Substitutions in an antibody Fv modelled against a Vagococcus DUF1617 family protein

The target is a DUF1617 family protein from Vagococcus, possibly a single domain of it.

Target sequence (residues cited without a prefix): MKLTITNLQVLNFTQFFNVVSAKGKHARAVAKFMKLVEAKRQEYAEDEYKIVNEYGVKDEDGQLIDPTTYNFRAEDAYKAGKEMMILKNEEVVIDLTEFEPYMSNLIEAIENNNAELKGNDLLIFDELLTELEKLGGN

Starting Fv (heavy chain H: and light chain L:, each numbered sequentially): VH: QVQLVESGGGVVQPGRSLRLSCAASGFIISTADMHWVRQAPGKGLEWVALIWFIRGRIYYSDSVKGRFTISRDNSKNTLYLQLKSLRPDDTAVYYCVGDTFTPNGEPINHWGQGTLVTVSS VL: DIQMTQSPSSLSASIGDRVTITCRASRHIDDLLNWYQHKPGRAPKLLIYEASNLVAGVPSRFSGSGSGTDFTFTISSLQPEDFATYYCQQGYGDSHAFGGGTKVDIK

The two are predicted to dock like this:
Amino acid sequence: MKLTITNLQVLNFTQFFNVVSAKGKHARAVAKFMKLVEAKRQEYAEDEYKIVNEYGVKDEDGQLIDPTTYNFRAEDAYKAGKEMMILKNEEVVIDLTEFEPYMSNLIEAIENNNAELKGNDLLIFDELLTELEKLGGN
Amino acid sequence: QVQLVESGGGVVQPGRSLRLSCAASGFIISTADMHWVRQAPGKGLEWVALIWFIRGRIYYSDSVKGRFTISRDNSKNTLYLQLKSLRPDDTAVYYCVGDTFTPNGEPINHWGQGTLVTVSS
Amino acid sequence: DIQMTQSPSSLSASIGDRVTITCRASRHIDDLLNWYQHKPGRAPKLLIYEASNLVAGVPSRFSGSGSGTDFTFTISSLQPEDFATYYCQQGYGDSHAFGGGTKVDIK
């Protein structure tokens, strides 16, 4: 069982789980899934930093003036933006073989979450459930 | 299917304000560079403003800087353009545009159908 | 802002003709120039990006060349569906100015 998603979906799913409340077996399933996704988010963050370091505004000592704000030189804005979008659209593979026994509990935790969702959170919710239900199969 | 739908256009007097909206469906606008482009009657395309997907950095053409404000509301998947101190030469069809790239670097370019703003006394 | 000077502003041509349109940027923009086709009542369509790269699905009769400040767009053999207005657009830096456009009419 393998989940193939984009880096952008890794970021969005990581953020979405901040609004999921769960307990017992459901909390355990969510926590285990979040650890797998977080590992991919950290790999993405390293690749993002390479782009920021290549194009970012630097001081006299060659240090990024502000590595957290993505302050790019105006002449590099197109190249930096293009590389960032390419990176966000790249796919990653998450191995869910050991997670398979927890899949139904995860889906239940997401479906039964009481948080009121709006706008982008509704779209992320739908994407996440769609990807998980493909793997859970019928 | 990607759709961009502009609204909020109309007829207004010089010096007044309008707010244009662009509702997006089929993609998440925070993943794209979002632009406003306008076309005055009988004229060519004019780029107006950009909100860059990276941390929402904002750029304006010189013709609108200080008068127009681009913004987005990610929770509504909607782009906005606030038009202040309107002049007759701001009369145009205003287009919402979204740009992304495929993983191999090919551009993907989405345009709305436009909304008409007429500024006349 | 970088200014784009596009010429000619209009031209008349017959089916099968070779059509050439030029754009000049007010400063060096590398190869960061796009070419769009715009027909009345439709959204503009991107044909060429980064000066010379043809968008997938766009017919090979369209081509672009140039770098720096001087750019050329060519239709090698004009077809009935090619009657439209064409625009260059620079994407260098933080501004995205269009050229003034070139209307291609049937002769």

All structures, and all judgements that a change raises, lowers or preserves binding, are computed rather than measured.

Round 1 tests H:P103A in CDR-H3, and the mutant is classified as strongly affinity-enhancing in the prediction. The starting design has no reliable bound arrangement, whereas the mutant docks with H:A103 against target N89 and E90. Proline restricts the backbone and lacks an amide hydrogen, so alanine may let the loop take a shape that fits. This design becomes the template, the best so far, on which further substitutions are made and judged.

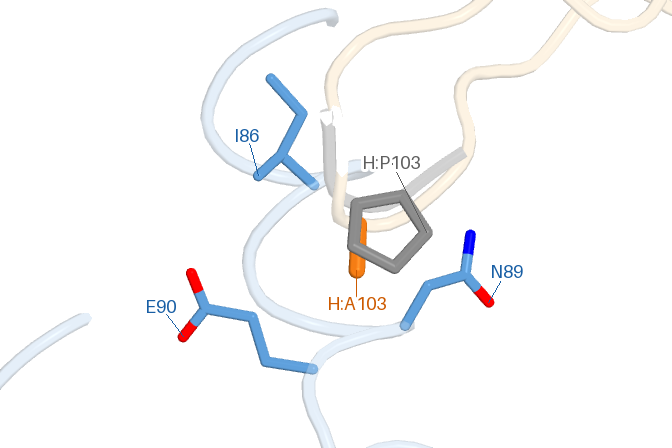
H:P103A near target I86, N89 and E90, with the old side chain gray, the new one orange and target residues blue. Only one of the repeated predictions is pictured each time, with dashes for its possible hydrogen bonds; the discussion ignores those that don't recur across predictions.

Round 2 assesses H:A103M, and the binder is predicted to underperform the template. Methionine keeps the contacts with N89 and E90 and also reaches E91. The extra reach brings no benefit, perhaps because a long, flexible, nonpolar side chain gains little among an amide and two carboxylates. H:A103 stays.

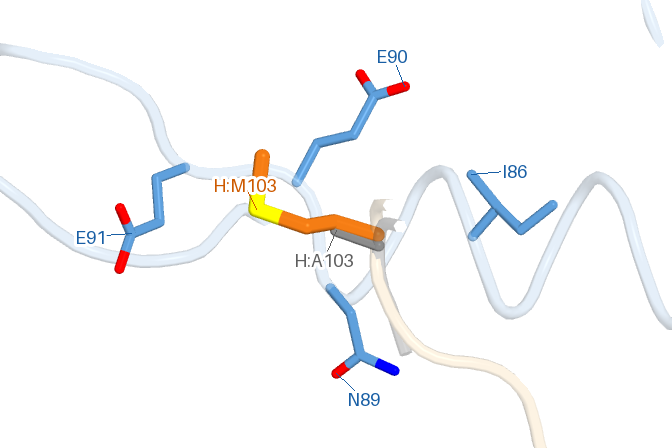
H:A103M with target I86, N89, E90 and E91.

For H:A32Y in round 3, the model expects binding to hold. This CDR-H1 position only grazes M85 as either alanine or tyrosine, although H:T100 now rests against that methionine. The ring appears to be accommodated without finding a useful partner, and the template is unchanged.

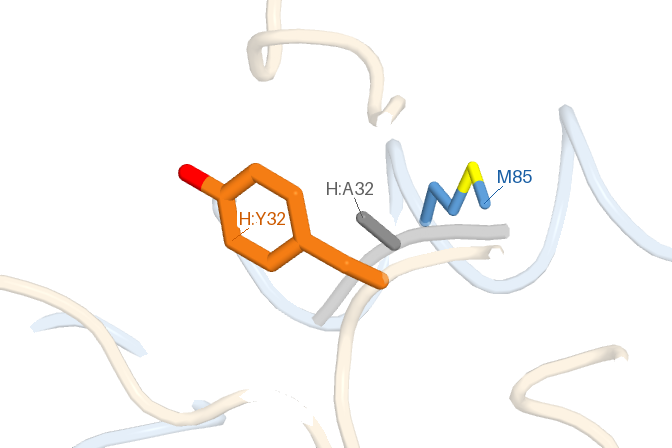
H:A32Y with target M85.

Round 4 combines H:A103I with L:D94V, giving what is likely a far poorer binder than the template. Beforehand, H:A103 touches N89 and E90, and L:D94 in CDR-L3 touches A74; afterwards, the complex cannot be modelled with confidence. Both new residues are β-branched and hydrophobic, and either could disturb its loop, so the blame cannot be assigned. Neither is kept.

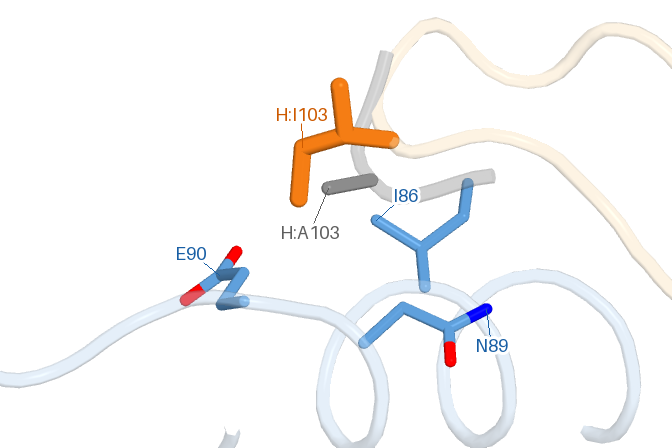
H:A103I with target I86, N89 and E90.

Round 5 pairs H:T31N with H:R55G, and the predicted classification is affinity-enhancing. In CDR-H1, asparagine preserves threonine's contact with L8 and adds one with K88, a plausible neighbour for a polar amide. In CDR-H2, glycine gives up most of the arginine's packing on Y70, which suggests that this contact is dispensable. The gain could come from either change, and both enter the template.

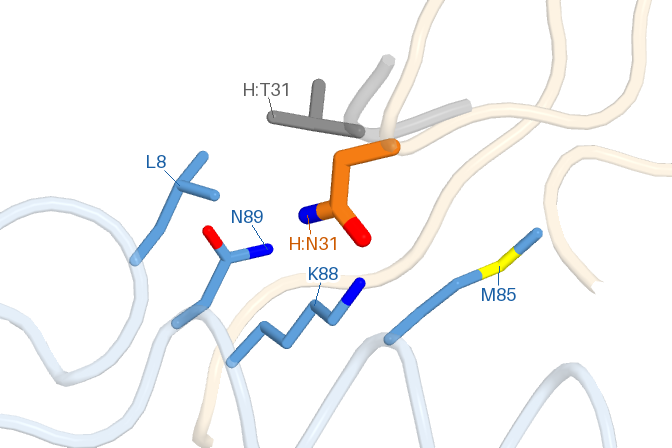
H:T31N with target L8, M85, K88 and N89.

Round 6 assesses H:F101E, and the binder falls far short of the template in the prediction. H:F101 in CDR-H3 lies against Y78, K82 and M85 and forms a backbone hydrogen bond to N89. With glutamate, no dependable complex emerges. Although a carboxylate could in principle pair with K82, the site seems to need a ring that covers the tyrosine, the methionine and the aliphatic part of the lysine. H:F101 is retained.

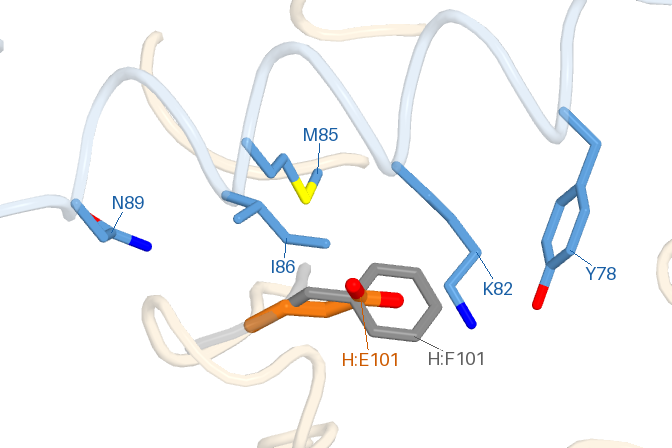
H:F101E with target Y78, K82, M85, I86 and N89.

For H:W52F with H:I54F in round 7, binding is expected to stay about level. The smaller ring at H:52 keeps A77 but loses Y78, while phenylalanine at H:54 keeps Y70 and F72 and trades M84 for G81. This part of CDR-H2 seems to accept different large hydrophobic residues, though a gain and a loss may also cancel. The template keeps H:W52 and H:I54.

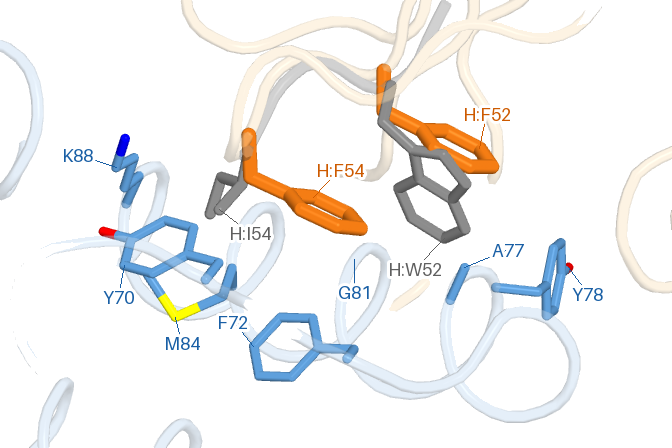
H:I54F and H:W52F with target Y70, F72, A77, Y78, G81, M84 and K88.

Round 8 introduces H:F53P and H:T100V, and the result is likely a much weaker binder than the template. H:F53 spans G81, M84 and M85, of which proline retains only M85. Valine at H:100 presses on M85, where threonine only brushes M85 and N89. Proline may distort CDR-H2, or the loss of the threonine hydroxyl may unsettle CDR-H3; the pair does not distinguish these explanations. Both are discarded.

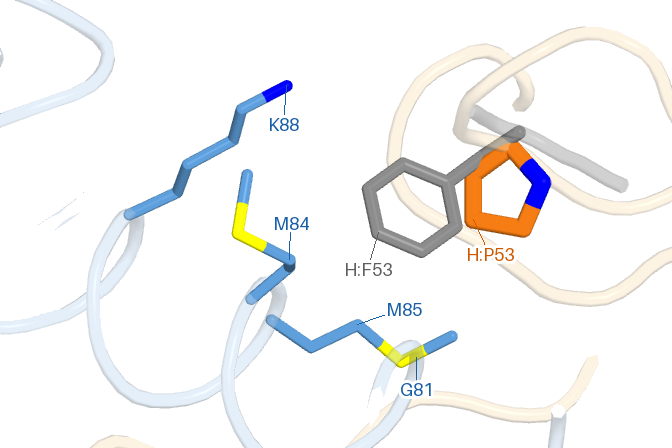
H:F53P with target G81, M84, M85 and K88.

Round 9 tests H:Y59R with H:A103Y, a mutant computed to be affinity-reducing. H:Y59 in CDR-H2 has a marginal contact with A74, and arginine makes no lasting contact at all. Tyrosine at H:103 meets the same N89 and E90 as alanine. The result agrees with a preference for a small residue there, although the arginine may share responsibility. The template stands.

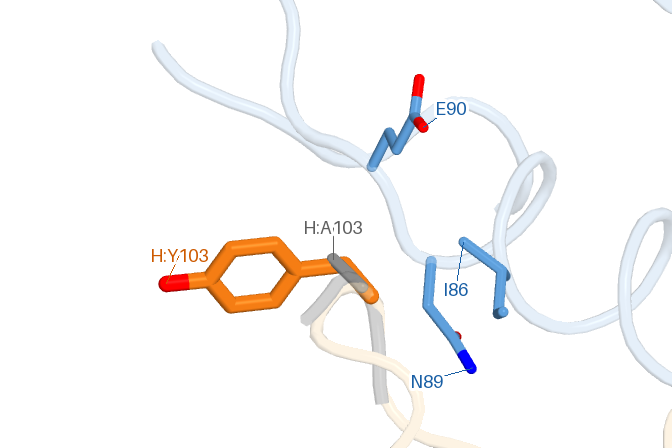
H:A103Y with target I86, N89 and E90.

Round 10 assesses H:D99V, and the binder is predicted to do far worse than the template. Both residues make only glancing contact with M85, so the local contacts do not explain the loss. Elsewhere, H:Y59 gains packing on A74 and L:Y92 a hydrogen bond to the E75 backbone, while L:E50 loses its packing on Y78 and H:S75 its backbone hydrogen bond with N120. These scattered shifts suggest that the aspartate supports the shape of CDR-H3 and, through it, the seating of the Fv. H:D99 remains.

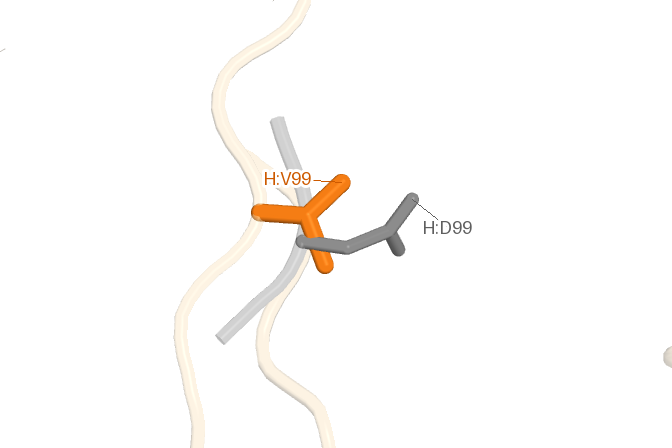
H:D99V, with no target residue close enough to be drawn.

For H:F53D with L:G93S in round 11, the model expects little change in binding. Aspartate gives up the ring's packing on G81, M84 and M85, keeping only a trace of contact with M85. Serine in CDR-L3 loses glycine's faint contacts with A74 and E75, and H:N31 shifts from L8 to M85. The contacts do not readily explain this tolerance, but it suggests that lost ring packing alone does not account for round 8. Neither substitution is adopted.

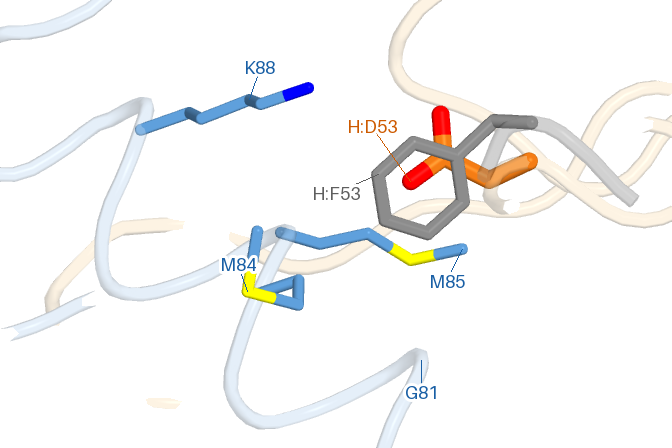
H:F53D with target G81, M84, M85 and K88.

Round 12 joins H:F101M to L:Y49W, yielding a probable binder far poorer than the template. No credible docked structure remains, so the contacts of H:F101 with Y78, K82, M85 and N89 can no longer be traced, nor can the slight contact of framework residue L:Y49 with Y78. Together with round 6, this hints that H:101 needs a flat ring and not just a hydrophobic chain, although the bulkier tryptophan could also be at fault. Both are dropped.

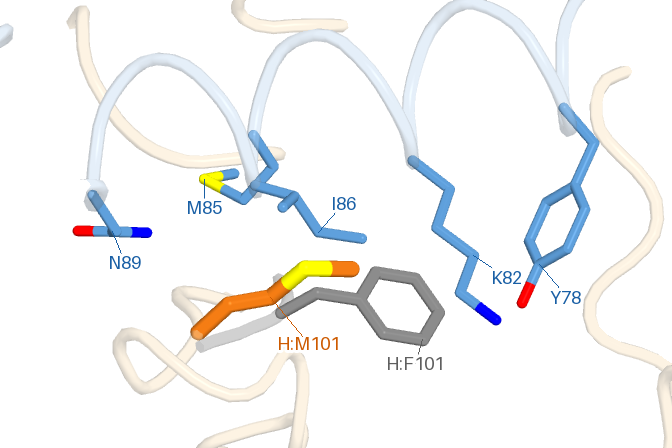
H:F101M with target Y78, K82, M85, I86 and N89.

Round 13 tests H:A32K with H:T100L, and the prediction classes the mutant as strongly affinity-reducing. Lysine, like alanine, only skims M85, while leucine packs against it. H:N74 gains a backbone hydrogen bond to N120, but contacts are lost between H:N31 and K88, H:D33 and M85, and H:F53 and G81. Leucine may displace neighbouring loops, or the lysine charge may be poorly accommodated. As in round 8, a nonpolar H:100 accompanies a large loss without being tested alone. The template is unchanged.

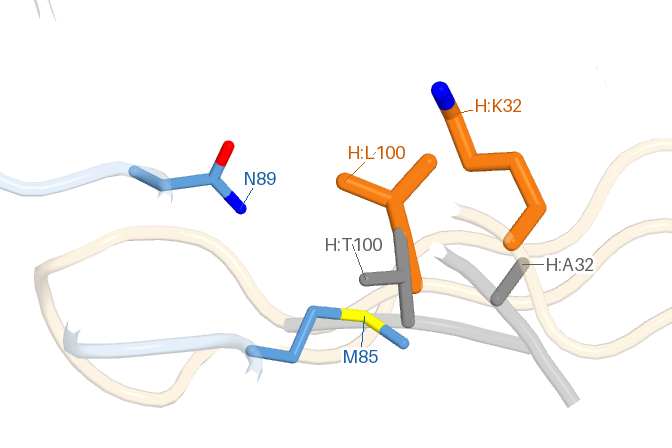
H:T100L and H:A32K with target M85 and N89.

Round 14 assesses H:T100S with L:G91L, and the binder is predicted to outperform the template. Serine keeps a hydroxyl and the same light contacts with M85 and N89. Leucine in CDR-L3 packs on Y78, which glycine scarcely reaches. A nonpolar side chain against this ring is a plausible source of the gain, but its effect is not separated from that of the serine. Both are carried forward.

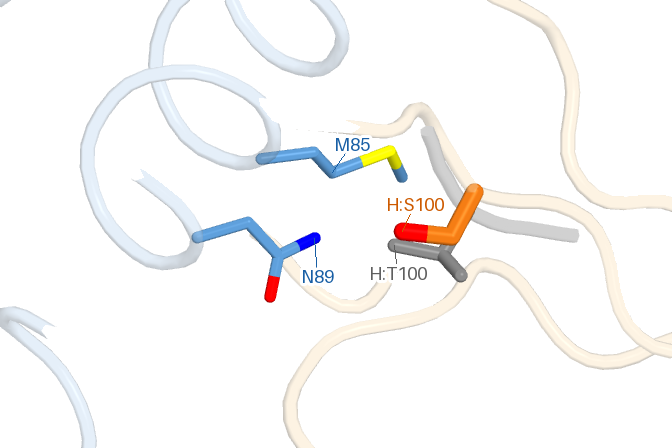
H:T100S with target M85 and N89.

The round 14 design is the best overall. It carries H:T31N, H:R55G, H:T100S, H:P103A and L:G91L, has a confidently modelled interface and is predicted to bind far better than the starting design.

Final Fv: VH: QVQLVESGGGVVQPGRSLRLSCAASGFIISNADMHWVRQAPGKGLEWVALIWFIGGRIYYSDSVKGRFTISRDNSKNTLYLQLKSLRPDDTAVYYCVGDSFTANGEPINHWGQGTLVTVSS VL: DIQMTQSPSSLSASIGDRVTITCRASRHIDDLLNWYQHKPGRAPKLLIYEASNLVAGVPSRFSGSGSGTDFTFTISSLQPEDFATYYCQQLYGDSHAFGGGTKVDIK

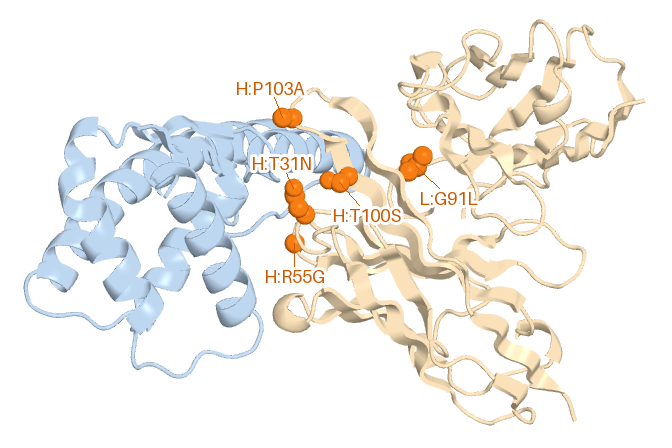
The whole final complex, with the target pale blue, the binder pale orange and side chains that differ from the start as orange spheres.

The predictions favor a binder that covers the target's helical surface around Y78, K82 and M85. H:F101 touches all three and appears to need its aromatic ring. Y78 is further enclosed by the nonpolar L:L32 and L:L91 and by L:E50, whose carboxylate hydrogen-bonds to it and forms a salt bridge with K82. Large hydrophobic residues at H:52 and H:54 suit A77, M84 and the Y70–F72 loop, where H:R57 adds hydrogen bonds to N71 and the F72 backbone. H:F53 covers G81, M84, M85 and K88 but seems replaceable. H:I28 on L8, H:D33 on M85 and L:Y92 on E75 complete the surface, though none is varied here.

Near K88, N89 and E90, the predictions favor compact residues: alanine at H:103, and asparagine at H:31, which hydrogen-bonds to N89 in the final model. They also favor keeping H:D99 and a small hydroxyl side chain at H:100. They disfavor proline or methionine at H:103, glutamate at H:101 and valine at H:99. On the weaker evidence of paired substitutions, it is also prudent to avoid other bulky residues at H:103, methionine at H:101, proline at H:53 and nonpolar residues at H:100.